Interviewer: How does a small helical protein grip a surface that mixes greasy side chains, charges and exposed backbone? The target is an HTH dtxR-type domain-containing protein from Hornefia.

Target: MKLTSSHLKYLLAIYEIAKETPEVSSSGIARKLSVSKPSVSTMLVSLQERGFLVKERYGKVHLTDSGYQIARRISENVDTLVDNLPKTGLALTSGEIHAIACIVATEMPDKNFTSV

Starting binder, 70 residues: MTEEEFQEKVKENQKDPEKLLELAEEFVEEEGGEEAKEEFKRFKERVKKYDPLKFALKAVMFALFLVSNQ

Predicted structure:
Amino acid sequence: MKLTSSHLKYLLAIYEIAKETPEVSSSGIARKLSVSKPSVSTMLVSLQERGFLVKERYGKVHLTDSGYQIARRISENVDTLVDNLPKTGLALTSGEIHAIACIVATEMPDKNFTSV
Amino acid sequence: MTEEEFQEKVKENQKDPEKLLELAEEFVEEEGGEEAKEEFKRFKERVKKYDPLKFALKAVMFALFLVSNQ
């Protein structure tokens, strides 16, 4: 099954929020990705139909095992990209570097989705 | 060029998007295998180019990833 970079960005965002808070909300996703709540709602329906997450009441979201495995693999690639890029001295914040790495990791070819 | 030399040149040119993109292209061309070159080409075609500096930095980051993981 093939996922778009947009699908991957959402899965990564949900994964990252879940590491920081016990509940992931559609409003939290909208803030993190700087998109509208209607756009989030549409994408969450698509991801749920594909079996990567479950929507609950009040806009809360949980990743399935399949969604978690994809998001974790993307997150590992983000860590590798960050570790490779500035051993020293780009004039960028760690947040800016992380944001760029997230874009790169979600725009990479599909081969990162093979199971272990 | 070596990965360390590449990283140093990136630091020296971090505000020059045209030079950064040239460096990324040169690094992949010189050090990458055929699959890395093809993946780099596809990446450049796919990624939004509205902000030249951000585009060049994404290209630099992906070039390092490709060469380091081939």
């Amino acid at each position: 099954m093939k996922l778009t970079s947009s699908h991957l960005k959402y899965l990564l965002a949900i994964y990252e929020i879940a590491k920081e808070t016990p509940e992931v909300s559609s409003s939290g996703i909208a803030r993190k990705l700087s998109v509208s709540k209607p756009s989030v709602s549409t994408m969450l329906v698509s991801l749920q139909e594909r079996g990567f997450l479950v929507k609950e009441r009040y806009g809360k979201v949980h990743l399935t095992d399949s969604g978690y495995q994809i998001a974790r693999r993307i997150s590992e690639n983000v860590d590798t990209l960050v570790d490779n890029l500035p051993k020293t001295g780009l004039a960028l914040t760690s947040g800016e570097i992380h944001a760029i790495a997230c874009i790169v990791a979600t725009e990479m070819p599909d081969k990162n989705f093979t199971s272990v | 060029m070596t990965e360390e030399e590449f990283q140093e040149k990136v630091k020296e040119n971090q505000k020059d998007p045209e030079k950064l993109l040239e460096l990324a292209e040169e690094f992949v061309e010189e050090e990458g295998g055929e699959e890395a070159k093809e993946e780099f080409k596809r990446f450049k075609e796919r990624v939004k180019k509205y902000d030249p500096l951000k585009f060049a930095l994404k290209a630099v980051m992906f070039a390092l990833f490709l060469v380091s993981n081939q």

Designer: Burying grease must be balanced against satisfying polar groups. Every structure and binding effect here is computed, not measured.

Interviewer: Replacements are always in the binder, and each design faces the incumbent, the best so far. Take Q14->F/N69->H. Loop residue Q14 touches target L90 and hydrogen-bonds to the A91 backbone; N69 grazes target T80 and N84. What happens to the interaction?

Designer: It is predicted to loosen greatly, leaving no reliable pose. Phenylalanine cannot supply that hydrogen bond, though either replacement could be responsible.

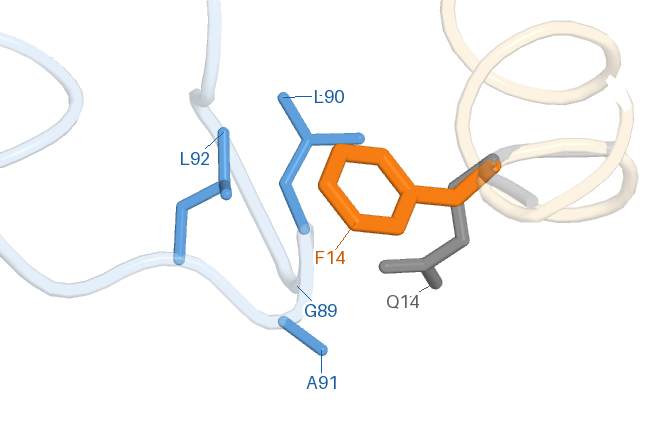
Q14->F overlaid on the incumbent's pose near target G89 to L92, with the old side chain gray, the new orange and the target blue. Dashes in these pictures mark polar contacts in a single prediction; a bond that most other predictions lack is treated as absent in the text.

Interviewer: K11, in helix 1, meets target G89; R46, in helix 3, bonds to the target's E107 backbone. Is K11->E/Q14->E/R46->I a gain or a loss?

Designer: A large predicted loss, with no convincing placement. Acidic side chains may suit the target's uncharged loop poorly.

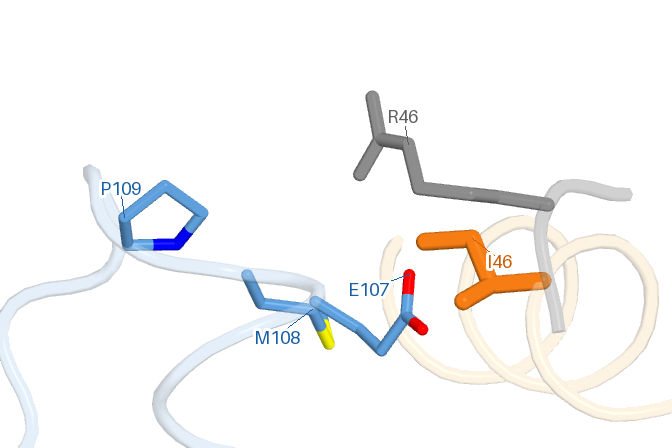
R46->I beside target E107, M108 and P109.

Interviewer: F43, in helix 3, lies against target V104 and E107. In helix 4, L57 brushes target L92 and I100, and F65 contacts T80, L81 and M108. True or false: F43->A/L57->H/F65->Y weakens binding.

Designer: True, severely, in the prediction; docking becomes uncertain. Removing a ring and adding polar groups probably undermines the greasy contact.

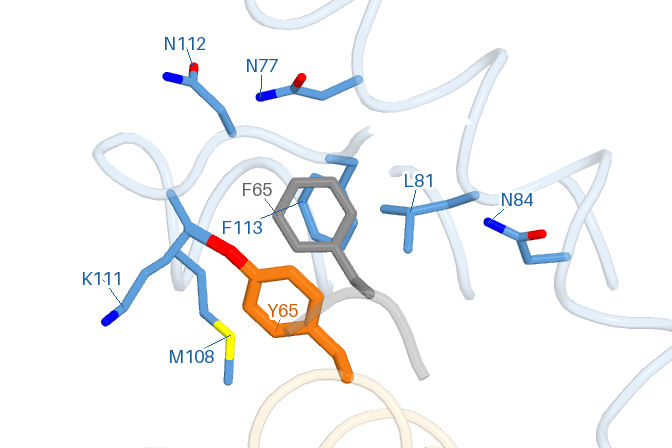
F65->Y among target residues including L81, N84 and M108.

Interviewer: S68, in helix 4, just reaches target N84. Is the target bound less tightly after F43->R/S68->Y?

Designer: Yes, predicted binding is far weaker, without a dependable pose. Charge beside target V104 may be costly, or tyrosine may crowd the interface.

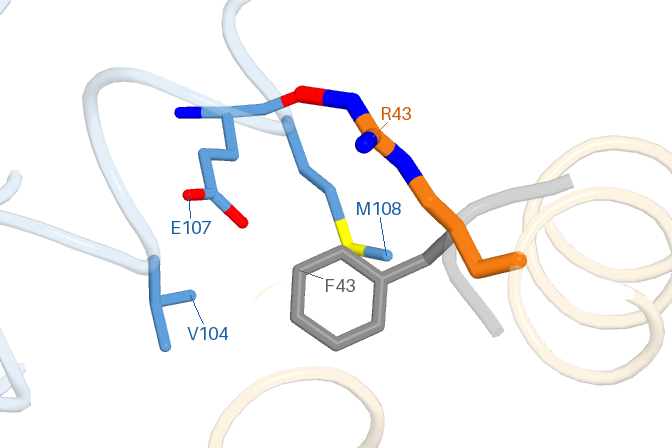
F43->R near target V104, E107 and M108.

Interviewer: E3, in helix 1, has no lasting target contact, and L57 has only its light ones. What does E3->I/L57->M do?

Designer: It loosens the modelled interaction. M57 reaches target L90 and I3 stays free, but F43 loses target V104 and E107, and F65 loses M108. Those losses may outweigh the new packing.

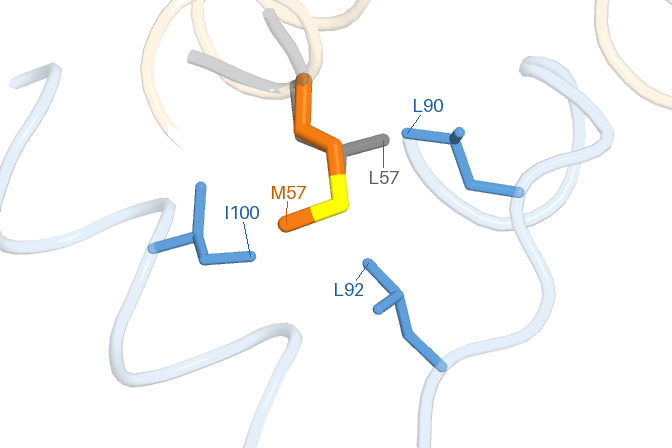
L57->M near target L90, L92 and I100.

Interviewer: M61, in helix 4, nestles among target L81, L85, I100, A101 and V104. Changing it with its neighbor F65, is M61->L/F65->V a gain or a loss?

Designer: A heavy computed loss. The binder shifts, L61 retains only target L85, and V65 meets L81 and N84. Shorter, branched side chains apparently fill this patch poorly.

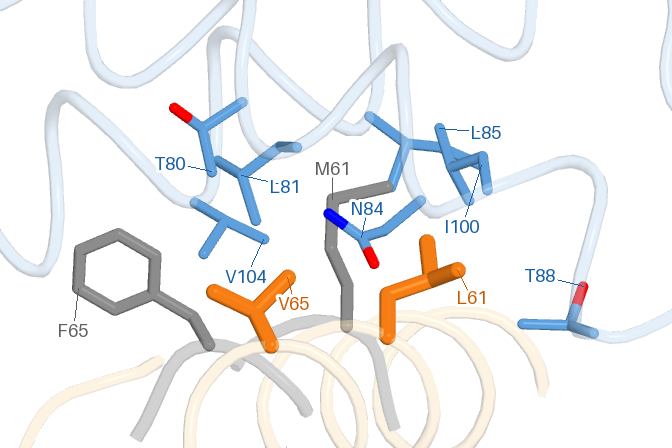
M61->L/F65->V near target residues including L81, L85 and V104.

Interviewer: Back to K11 and Q14 on the target's loop, and M61 on its helices. True or false: K11->M/Q14->I/M61->I weakens binding.

Designer: True: predicted binding drops sharply, and no trustworthy pose emerges. Losing glutamine's hydrogen bond or methionine's reach could explain it.

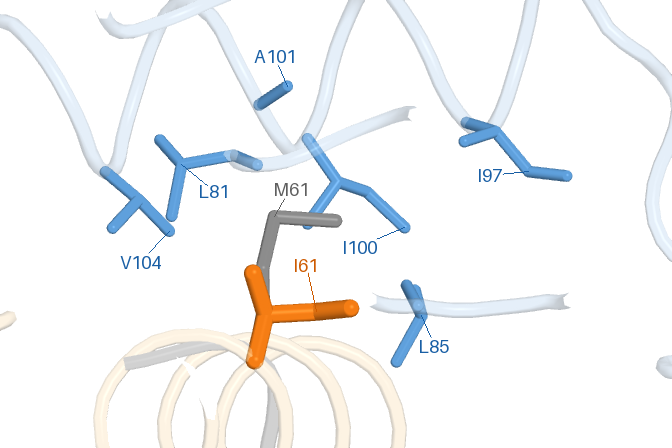
M61->I overlaid on the incumbent's pose near target L81, L85, I100 and V104.

Interviewer: K58, beside the lightly engaged L57, rests on target I103 and V104. Is the target held less tightly after L57->I/K58->L?

Designer: No, more tightly by prediction, making this the incumbent. The pose shifts: I57 contacts target L90, L92 and I100, while L58 covers I100 and I103. Leucine plausibly suits that greasy surface better than lysine, though the pair shares the credit.

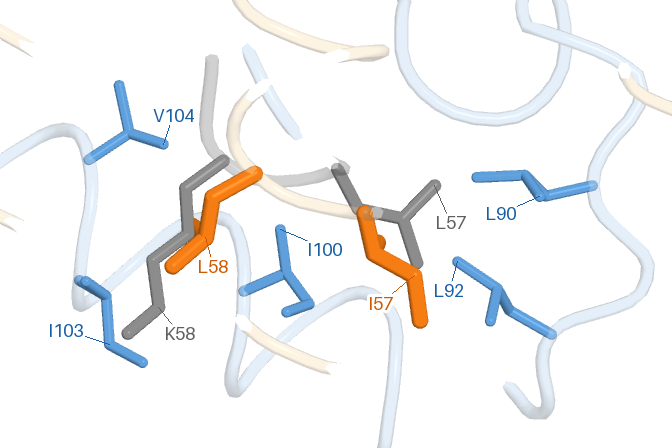
L57->I/K58->L against target L90, L92, I100, I103 and V104.

Interviewer: Q14 still bonds to the target's A91 backbone, and L20, in helix 2, now touches target L90. What does Q14->Y/L20->I do?

Designer: The predicted interaction loosens. Y14 leans on target L90 but drops the hydrogen bond, and I20 loses contact. Packing seems a poor substitute for that bond.

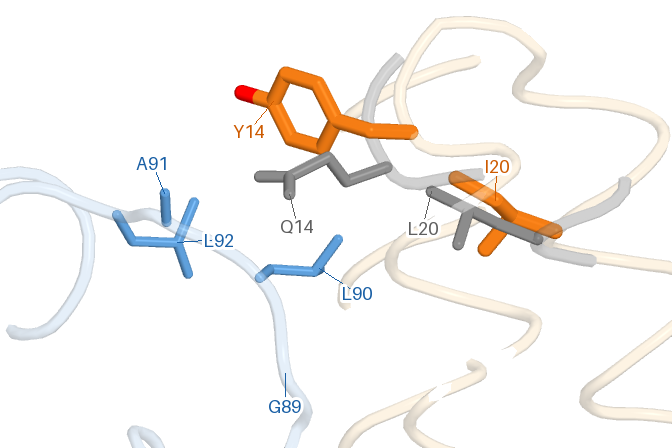
Q14->Y/L20->I near target G89 to L92.

Interviewer: Q7, in helix 1, bonds to the target's K87 backbone. F43 covers target V104 and M108, and K49, in helix 3, forms a salt bridge with E107. Is Q7->D/F43->Y/K49->P a gain or a loss?

Designer: A major predicted loss. D7 merely grazes target T88, Y43 trades V104 for E107, and the salt bridge disappears. Proline may also distort the helix.

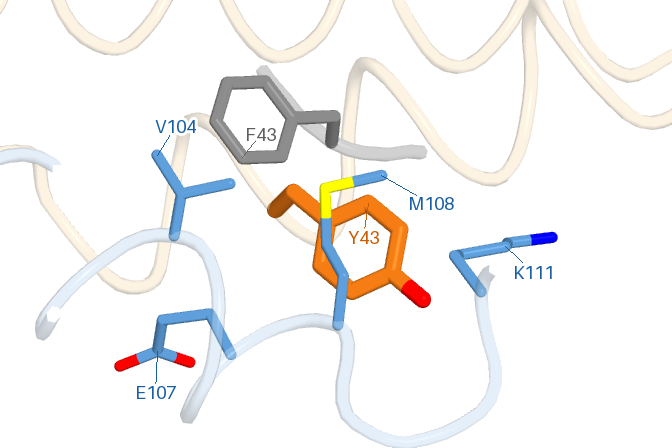
F43->Y near target V104, E107, M108 and K111.

Interviewer: Q7 has that backbone bond, R46 engages target E107 and M108, and loop residue D51 has no steady partner. True or false: Q7->S/R46->I/D51->G weakens binding.

Designer: False; predicted binding strengthens, and all three carry forward. S7 bonds to the target backbone at K87 and G89, I46 rests on target E107, and G51 stays clear. Serine's short hydroxyl may fit the loop better. R46->I also appeared in an earlier loser, so one failed combination need not condemn each replacement.

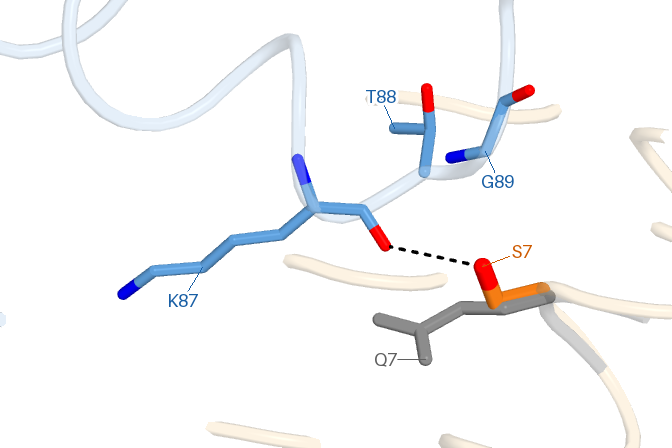
Q7->S beside target K87, T88 and G89.

Interviewer: In helix 4, F62 now touches target F113, and L64 meets K87 and T88. Is the target bound less tightly after F62->N/L64->V?

Designer: No, the model has it bound more tightly, giving a new incumbent. N62 only skims target V104 and M108, while V64 adds N84. Binder V10 gains target T88 and G89, so smaller side chains may permit closer seating there.

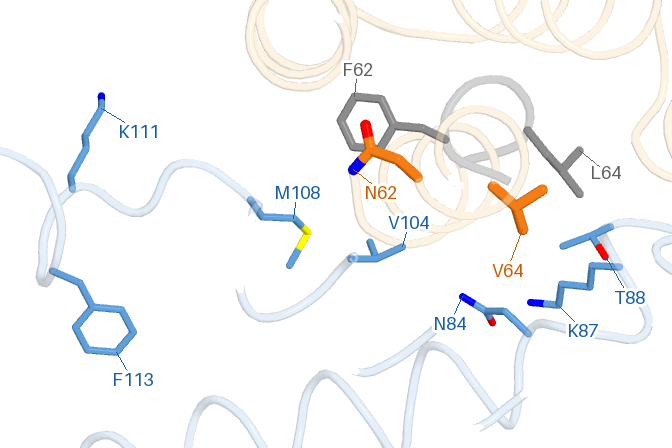
F62->N/L64->V near target residues including N84, K87, T88 and F113.

Interviewer: Y50, in helix 3, hydrogen-bonds to target K9 and E107 and touches I103. L58 covers target I100, I103 and V104. What does Y50->F/L58->H do?

Designer: It greatly loosens the predicted interaction, leaving placement uncertain. The likely trouble is a missing hydroxyl, a polar ring on a greasy patch, or both.

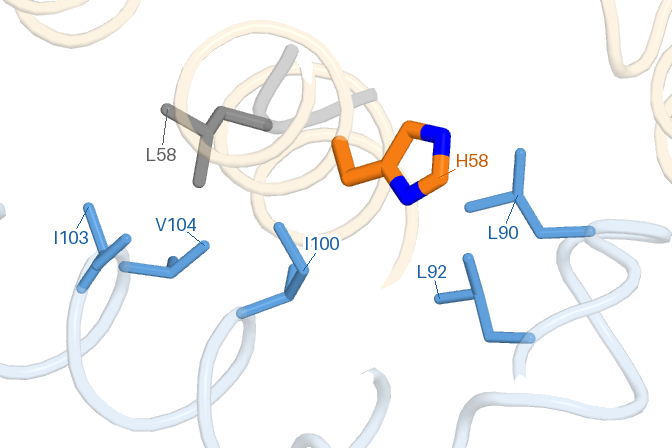
L58->H overlaid on the incumbent's pose near target I100, I103 and V104.

Interviewer: F6, in helix 1, brushes target K87 and T88; I57 sits against target L90 and I100. Is F6->R/I57->A a gain or a loss?

Designer: A steep predicted loss. R6 makes no lasting contact, and A57 scarcely reaches its partners, presumably leaving a gap.

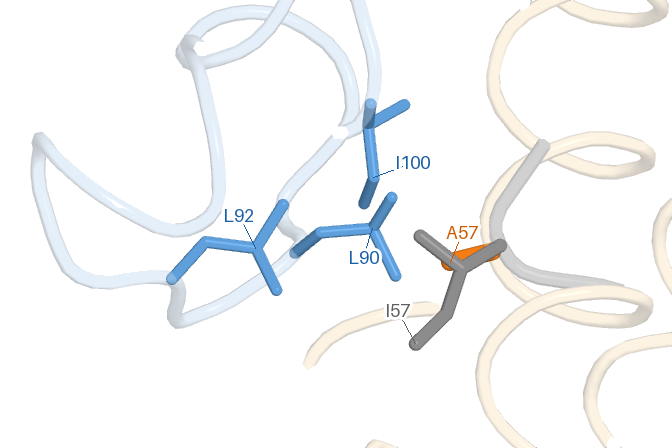
I57->A near target L90, L92 and I100.

Interviewer: I46 lies on target E107 and P109, near Y50 and its hydrogen bonds. True or false: I46->F/Y50->W weakens binding.

Designer: True, by a wide computed margin. F46 hardly touches target E107, and W50 keeps only I103. Both designs lacking Y50 suffer, suggesting its hydroxyl matters, though neither isolates it.

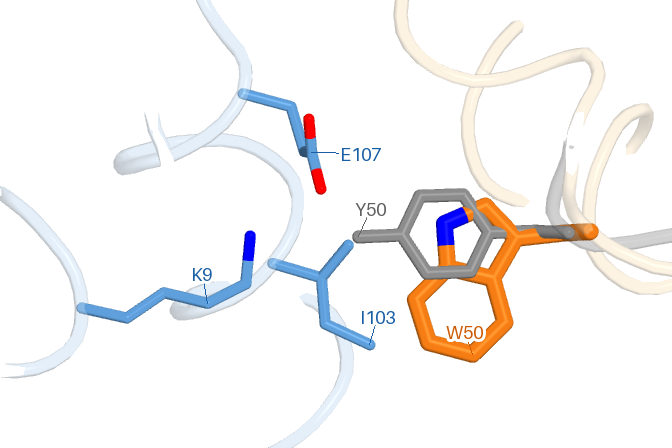
Y50->W beside target K9, I103 and E107.

Interviewer: F6 is lightly engaged, while F43 spans target V104, E107 and M108. Is the target held less tightly after F6->N/F43->L?

Designer: Yes, far less in the prediction, with no credible pose. Leucine may not cover what the ring does, and F6's sparse contacts leave its role unexplained.

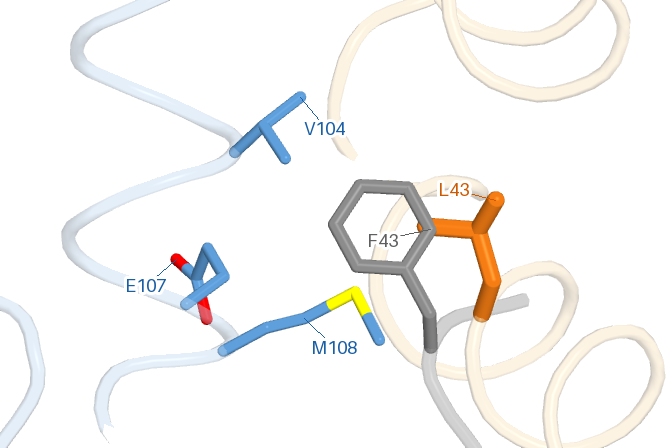
F43->L near target V104, E107 and M108.

Interviewer: Which design is best overall?

Designer: The one carrying Q7->S/R46->I/D51->G/L57->I/K58->L/F62->N/L64->V. It is predicted to bind far better than the start, with a confidently modelled interface.

Final binder: MTEEEFSEKVKENQKDPEKLLELAEEFVEEEGGEEAKEEFKRFKEIVKKYGPLKFAILAVMNAVFLVSNQ

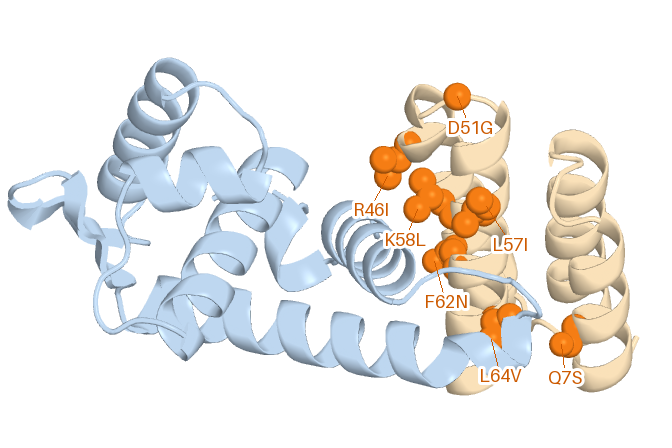
The final complex, target pale blue and binder pale orange, with changed side chains as orange spheres.

Interviewer: What does this target want?

Designer: The predictions favor a greasy center: binder I57, L58 and M61 across target L81, L90, I100, I103 and V104, with phenylalanines at 43 and 65 reaching target M108 and compact V64 beside T88. Polar anchors flank it. Binder S7 and Q14 hydrogen-bond to the target's loop backbone, Y50 bonds to target K9 and E107, and K49 pairs with E107.

Since replacements come in groups, individual blame remains an inference. Still, the predictions discourage polar or tiny residues at binder 57, polar ones at 58, branching at 61, exchanging either central phenylalanine, and giving up the hydrogen bonds of Q14 or Y50 for extra bulk.